Engineer: A phenylalanine sits on a strand of our target, in a hydrophobic patch bordered by charged side chains. The protein is a bacterial toxin of the RelE/StbE addiction module family, and the design is a 73-residue minibinder.

Target sequence: MRFLYSKNAQKQFKKLDSAIQKRIKDYTQELQKLENPRKRGKALAGNLSGFWRYRVGDYRIICEIIDSELIIYAINITHRSRAYQ

Starting binder: QDEAEDEIIGLLWSAADAGDNAESRRIAAQARRVLKKEGRFTKRERRVLKGILKGLSPARRRIIRRAVRQGLQ

How do they meet?

Analyst: Every structure and binding effect here is computed, and none is measured. That phenylalanine is the target's Phe51, and against it lie Ile9 and Trp13 from binder helix 1, along with Arg44 and Val48 from helix 3. The binder's Asp17 forms a salt bridge with target Arg60, and its Arg44 forms another with target Glu64. All mutations are in the binder. Each variant is built on and compared with the reference, the best design so far, which is initially the starting binder.

Engineer: What happens with Asp17→Met in helix 1 and Lys50→His in helix 3?

Analyst: Predicted binding is far weaker, and no reliable pose emerges. In the reference, Asp17 pairs with target Arg60 and hydrogen-bonds to Thr78, while Lys50 only grazes target Asn47. Methionine cannot replace that carboxylate, which is a plausible cause, though the two mutations are not separated.

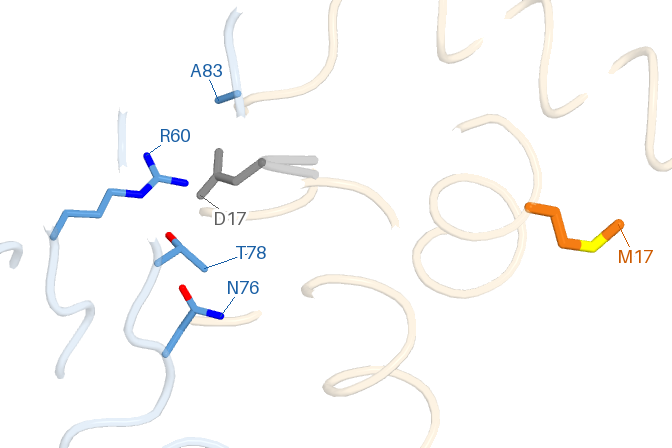
Asp17→Met is laid onto the reference pose, with the old side chain gray, the new one orange, and target residues including Arg60 and Thr78 blue. In every panel, a dashed line is a polar contact in that particular model; some don't hold up in repeat predictions, and the text doesn't count them.

Engineer: And Ile9→Ala in helix 1 with Gly51→Ala in helix 3?

Analyst: The pair is predicted to destabilize the complex severely, leaving the binder's placement uncertain. Ile9 rests on target Phe51 and Ile75, and alanine would cover less of them. Gly51 brushes target Asn47 and Leu48, where an added methyl might crowd.

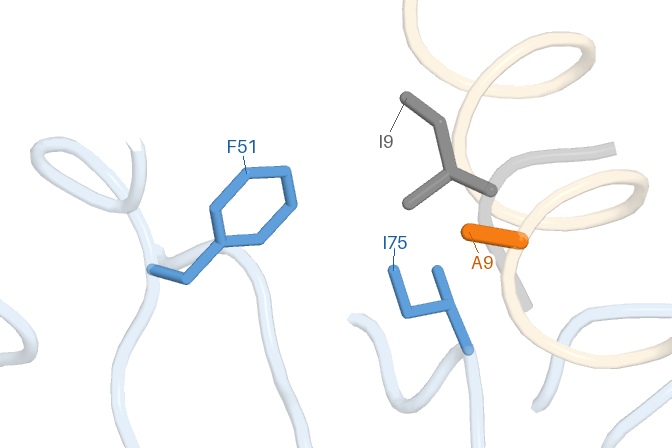
Ile9→Ala is overlaid on the reference pose beside target Phe51 and Ile75.

Engineer: How about Gly19→Ala, in the loop after helix 1, and Val34→Ala in helix 2?

Analyst: Predicted binding is much weaker, with no dependable pose. Neither original residue touches the target consistently, so the contacts do not explain this result.

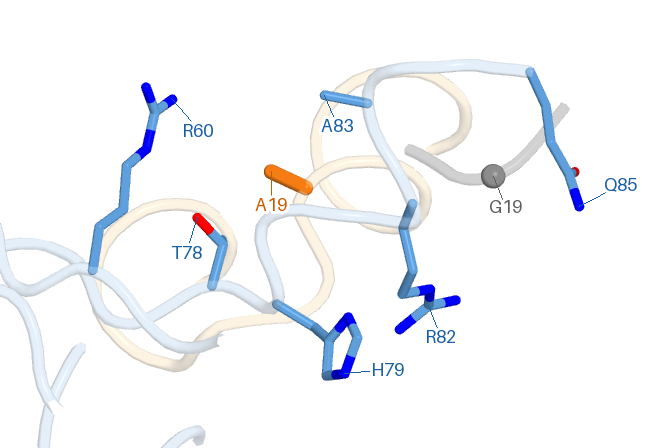
Gly19→Ala is placed on the reference pose near target Arg60, Thr78 and Arg82.

Engineer: What do Glu23→Arg in helix 2 and Arg44→Lys in helix 3 do?

Analyst: They are predicted to destabilize the complex greatly, and the new contacts cannot be trusted. Binder Arg44 both leans on target Phe51 and pairs with Glu64. Lysine keeps the charge but lacks the flat guanidinium group that may allow both. Glu23 has no stable contact here, yet reversing its charge near an arginine-rich surface could also hurt.

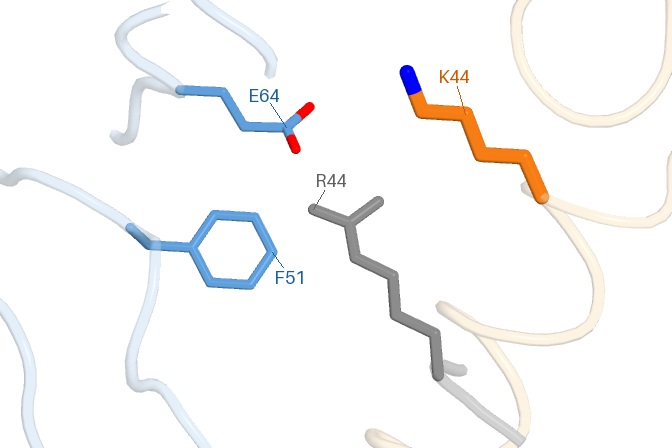
Arg44→Lys appears on the reference pose with target Phe51 and Glu64.

Engineer: Suppose Asp17→Met comes with Ala18→Gly in the loop and Val48→His in helix 3.

Analyst: Far weaker binding is predicted, without a clear pose. The salt bridge to target Arg60 is again impossible, and polar histidine replaces a valine lying on target Phe51. Ala18 has no regular partner, though glycine could loosen the loop. Any of these may contribute.

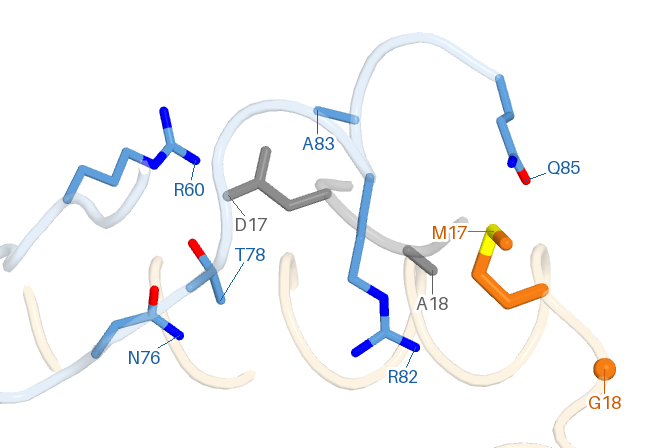
Asp17→Met and Ala18→Gly are superimposed on the reference pose near target Arg60, Thr78 and Arg82.

Engineer: What about Glu3→Gln, Asp6→Ala and Ser14→Phe, all in helix 1?

Analyst: Predicted binding weakens sharply, and the binder finds no convincing position. Glu3 has no lasting contact, and Asp6 lies on target Tyr73 and Ile75, near the like charge of Glu64. Ser14 hydrogen-bonds to target Gln12 and Asn76. Phenylalanine cannot do that and may be too bulky, perhaps outweighing any relief of repulsion.

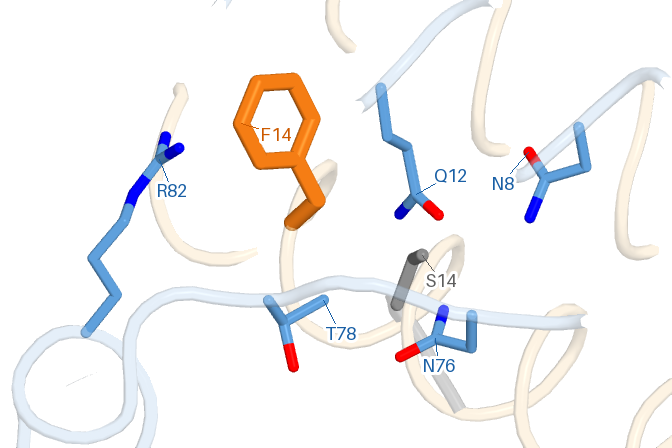
Ser14→Phe is set on the reference pose among target Asn8, Gln12, Asn76 and Thr78.

Engineer: And Val48→Ala with Arg60→Glu, in the binder's helix 4?

Analyst: This is predicted to destabilize the complex heavily, with no trustworthy pose. Binder Arg60 makes no consistent target contact, whereas Val48 helps cover target Phe51. Losing that cover is a reasonable suspect, but the charge reversal could matter too.

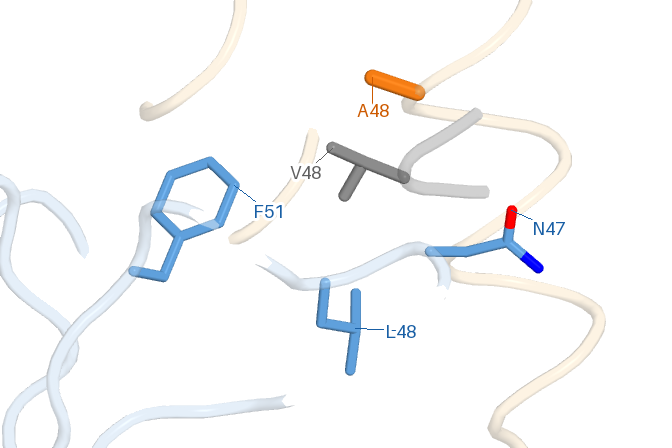
Val48→Ala is drawn on the reference pose with target Asn47, Leu48 and Phe51.

Engineer: How does Ile9→Leu fare with Arg47→Lys in helix 3?

Analyst: Predicted binding is far weaker, and the pose is unresolved. Ile9 fits against target Phe51 and Ile75, and Arg47 hydrogen-bonds to the target backbone at Asn47 and Ser49. Hydrophobicity and charge are preserved, which suggests that branching or hydrogen-bond geometry matters.

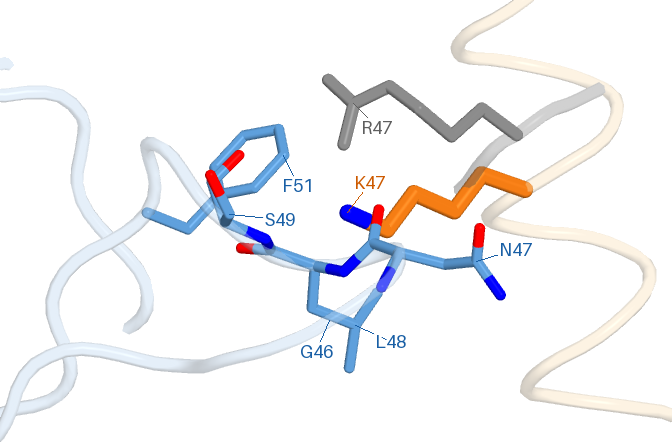
Arg47→Lys is laid onto the reference pose beside target Asn47, Leu48 and Ser49.

Engineer: Take Glu7→Tyr in helix 1, Asp20→Glu in the loop and Gly51→Glu.

Analyst: A large destabilization is predicted, with no credible placement. Glu7 hydrogen-bonds to the backbone of target Asn8, which tyrosine may not reproduce. Replacing Gly51 would bring bulk and charge beside target Leu48. Asp20 has no persistent contact to lose.

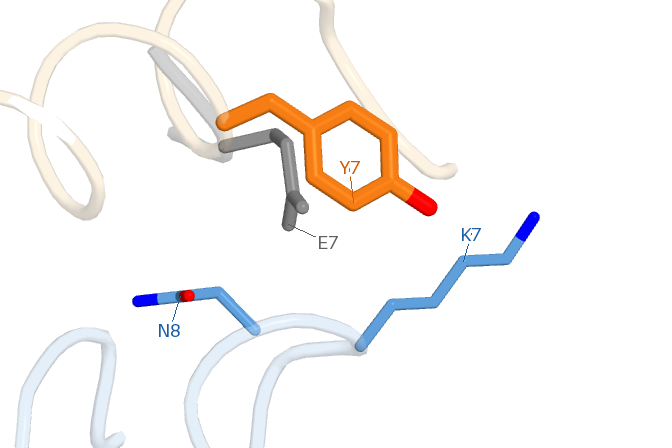
Glu7→Tyr is overlaid on the reference pose next to target Lys7 and Asn8.

Engineer: What comes of Asp6→Ile with Ser14→Gly?

Analyst: Much weaker predicted binding, and no settled pose. Isoleucine seems chemically suited to target Tyr73 and Ile75. Glycine, however, gives up serine's hydrogen bonds and tends to loosen helices, so it may be the liability, although this pair alone cannot show that.

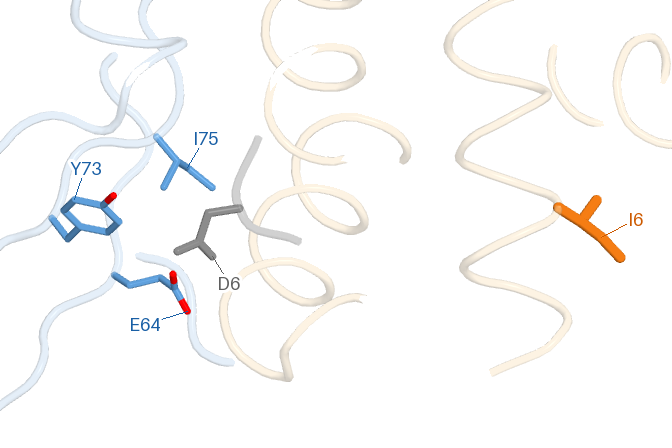
Asp6→Ile is shown on the reference pose with target Glu64, Tyr73 and Ile75.

Engineer: And Ser14→Ala, with Phe41→Met in the loop before helix 3 and Glu45→Ala within that helix?

Analyst: Predicted binding is far stronger, and this becomes the reference, carrying all three mutations. In place of serine's hydrogen bonds, Ala14 lightly touches target Arg60, Ile62, Asn76 and Thr78. A small, helix-favoring residue may suit that spot. Positions 41 and 45 lack regular target contacts before and after, but could act indirectly, so the credit belongs to the set.

In this pose, binder Asp17 pairs with both target Arg53 and Arg60, and binder Glu23 also reaches that Arg60. Meanwhile, binder Trp13 loses its contact with target Ile75, and binder Arg47 its hydrogen bond to target Ser49.

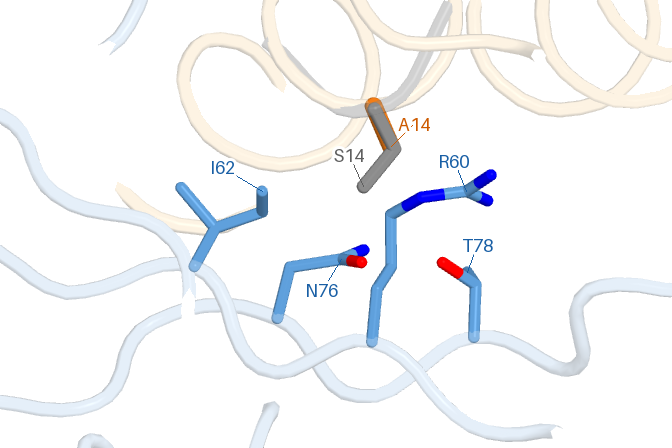
Ser14→Ala is shown near target Arg60, Ile62, Asn76 and Thr78, with the old binder laid onto the new pose.

Engineer: From there, what about Ala14→Tyr and Arg44→Leu?

Analyst: They are predicted to destabilize the complex severely, and no pose is dependable. Tyrosine probably overfills the space around Ala14, while leucine cannot keep the salt bridge to target Glu64.

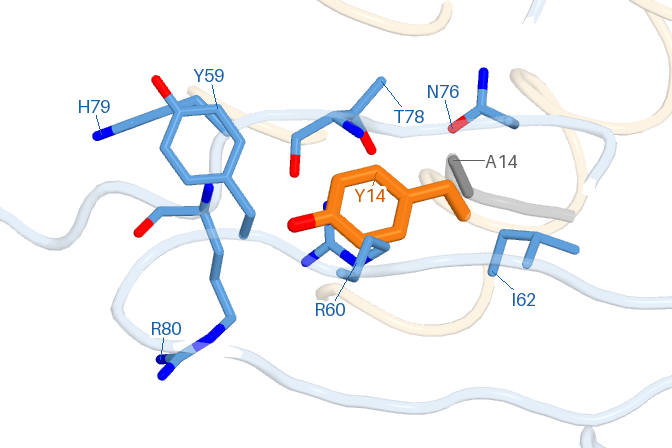
Ala14→Tyr is placed on the reference pose among target Arg60, Ile62, Asn76 and Thr78.

Engineer: How do Trp13→Tyr and Asp17→Ser in helix 1 compare?

Analyst: Binding is predicted to be much weaker, with the placement in doubt. Trp13 spans target Leu44, Ala45, Phe51 and Ile62, a patch that tyrosine's smaller ring may cover poorly. Neutral serine also forfeits the salt bridges to target Arg53 and Arg60.

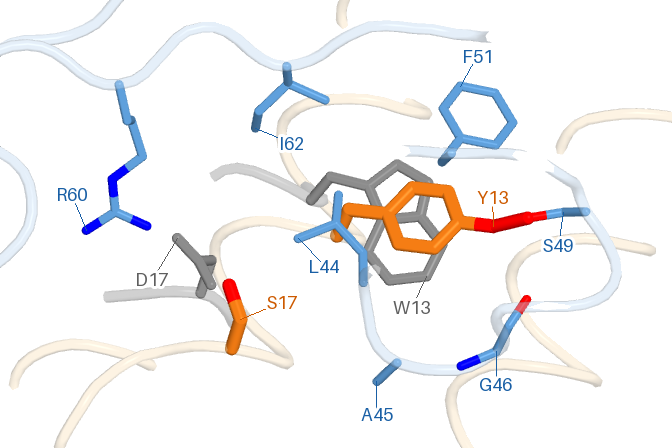
Trp13→Tyr and Asp17→Ser are shown with target Leu44, Phe51, Arg60 and Ile62.

Engineer: And Trp13→Leu with Ala14→Ser?

Analyst: Predicted binding is weaker. Leu13 still meets target Leu44, Phe51 and Ile62 but loses Ala45, while Ser14 makes the same light contacts as alanine. Binder Glu3 and Asp17 gain salt bridges to target Lys11 and Lys42, respectively, and binder Arg26 meets target Arg82. These apparently fail to offset the smaller hydrophobic surface, the return of serine, or both.

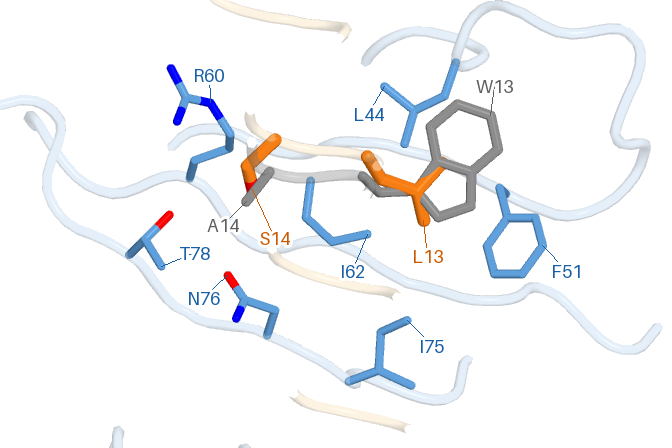
Trp13→Leu and Ala14→Ser appear beside target Leu44, Phe51, Ile62 and Asn76.

Engineer: What follows from Glu7→Ser, Trp13→Ser and Glu23→Arg?

Analyst: A major predicted destabilization, with no reliable pose. Serine is too small to replace Trp13 on the hydrophobic patch, and may lose Glu7's contact with target Asn8. Glu23 pairs with target Arg60 and lies against Arg80 in this reference, so an arginine there would probably be repelled.

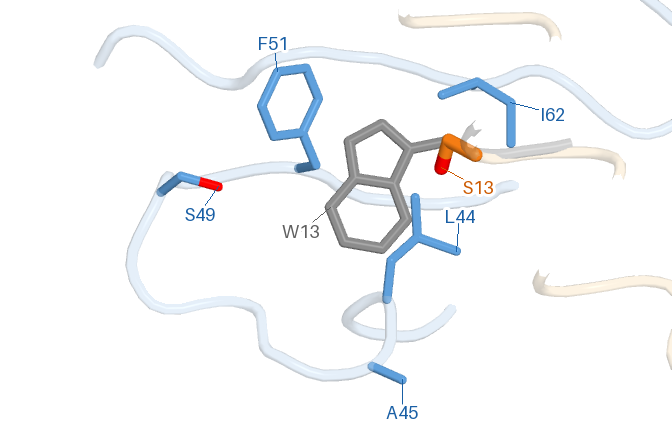
Trp13→Ser is superimposed on the reference pose with target Leu44, Ala45, Phe51 and Ile62.

Engineer: Consider Glu7→Gln, Leu11→Glu and Ala14→Leu, along helix 1.

Analyst: Predicted binding is far weaker, and the new arrangement is unclear. In the reference, Glu7 touches target Asn8, and Leu11 skims target Asn76. Leucine at 14 could crowd the target strands, as suspected for phenylalanine and tyrosine, though each of those substitutions comes with other mutations.

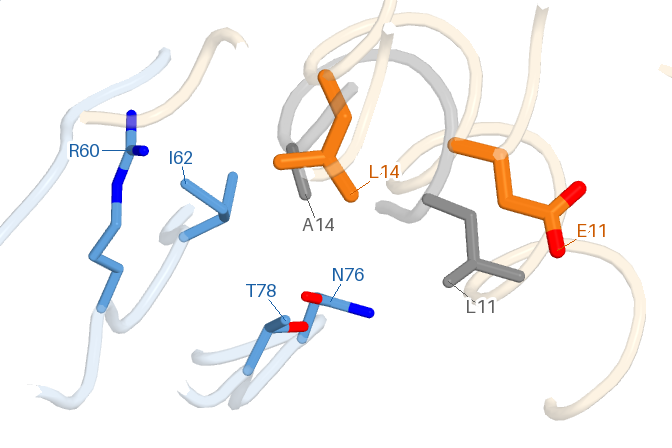
Ala14→Leu and Leu11→Glu are drawn with target Arg60, Ile62, Asn76 and Thr78.

Engineer: What about Asp6→Ile with Gly19→Asp?

Analyst: The pair is predicted to stabilize the complex, and both mutations pass into the new reference. Ile6 trades aspartate's hydrogen bond to target Tyr73 for nonpolar contact with that ring, and still touches Ile75. Where Gly19 only grazes target Arg60, Asp19 forms salt bridges with target Arg55 and Arg80. Binder Glu3 also gains a hydrogen bond to the backbone of target Lys7, while binder Ile9 loses target Ile75.

Both mutations look complementary, but neither is isolated. The earlier loss with Asp6→Ile may therefore reflect the accompanying Ser14→Gly or the different reference.

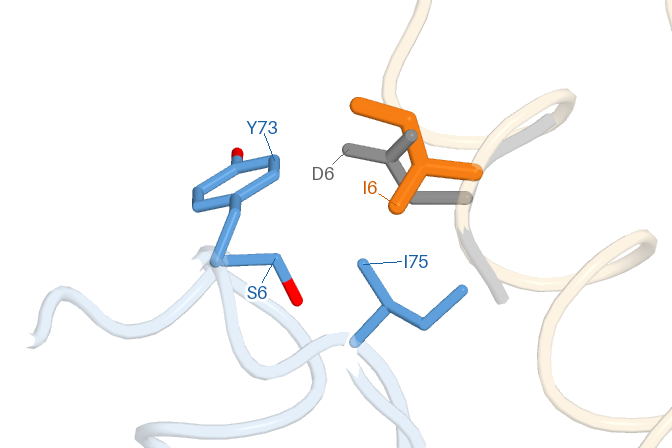
Asp6→Ile is shown beside target Ser6, Tyr73 and Ile75.

Engineer: And Ile6→Val, Ile9→Tyr and Glu23→Thr?

Analyst: Predicted binding is much weaker, and the binder shifts. Val6 keeps target Tyr73 but loses Ile75, and Tyr9 stays on target Phe51. Thr23 gives up the salt bridge to target Arg60 and the contacts with Arg80 and Ser81. Binder Trp13 leaves target Ala45 and picks up Leu48 and Asn76, binder Glu3 releases target Lys7, and the backbone of binder Gly10 bonds to target Asn8. Lost charge pairing and altered hydrophobic fit probably both contribute.

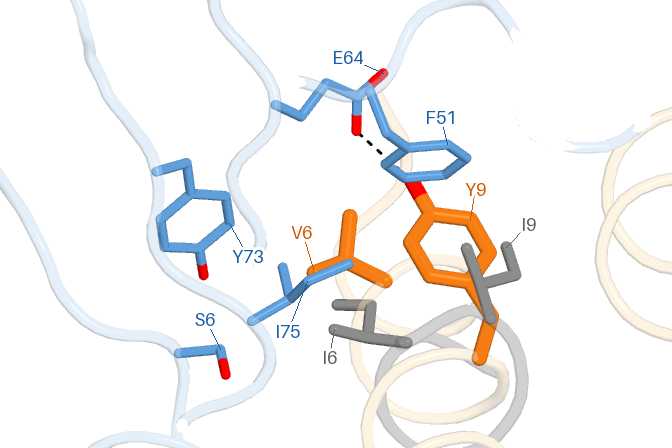
Ile6→Val and Ile9→Tyr appear with target Phe51, Glu64, Tyr73 and Ile75.

Engineer: Which design comes out best overall?

Analyst: The one carrying Asp6→Ile, Ser14→Ala, Gly19→Asp, Phe41→Met and Glu45→Ala. Its predicted binding is far stronger than the starting binder's, and its interface is modelled with confidence.

Its sequence is: QDEAEIEIIGLLWAAADADDNAESRRIAAQARRVLKKEGRMTKRARRVLKGILKGLSPARRRIIRRAVRQGLQ

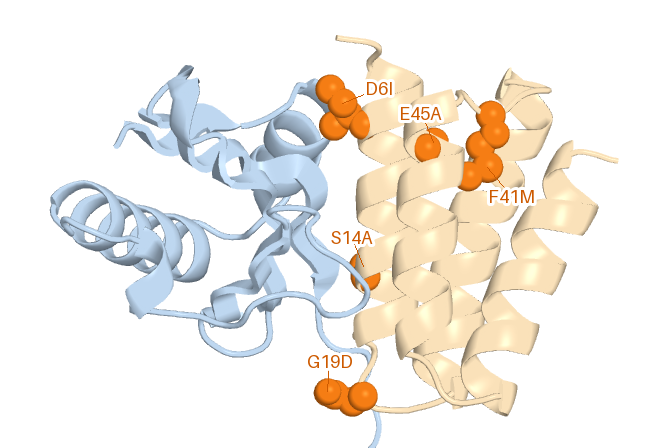
The whole final complex shows the target in pale blue and the binder in pale orange, with side chains that differ from the start as orange spheres.

Engineer: So what does this target want from a binder?

Analyst: The predictions favor a hydrophobic center, with binder Trp13, Ile9 and Val48 around target Phe51, and binder Ile6 on target Tyr73 and Ile75. At binder position 14, close to the target strands, they favor a residue as small as alanine.

Around that center they favor complementary charges. The binder's Asp17, Asp19 and Glu23 together engage target Arg53, Arg55, Arg60 and Arg80, while binder Arg44 pairs with target Glu64.

In the binder, they argue against shrinking Trp13, Ile9 or Val48, putting glycine or a bulky residue at 14, and removing or reversing those paired charges. Since every variant combines mutations, these preferences are inferences, best supported where several variants agree.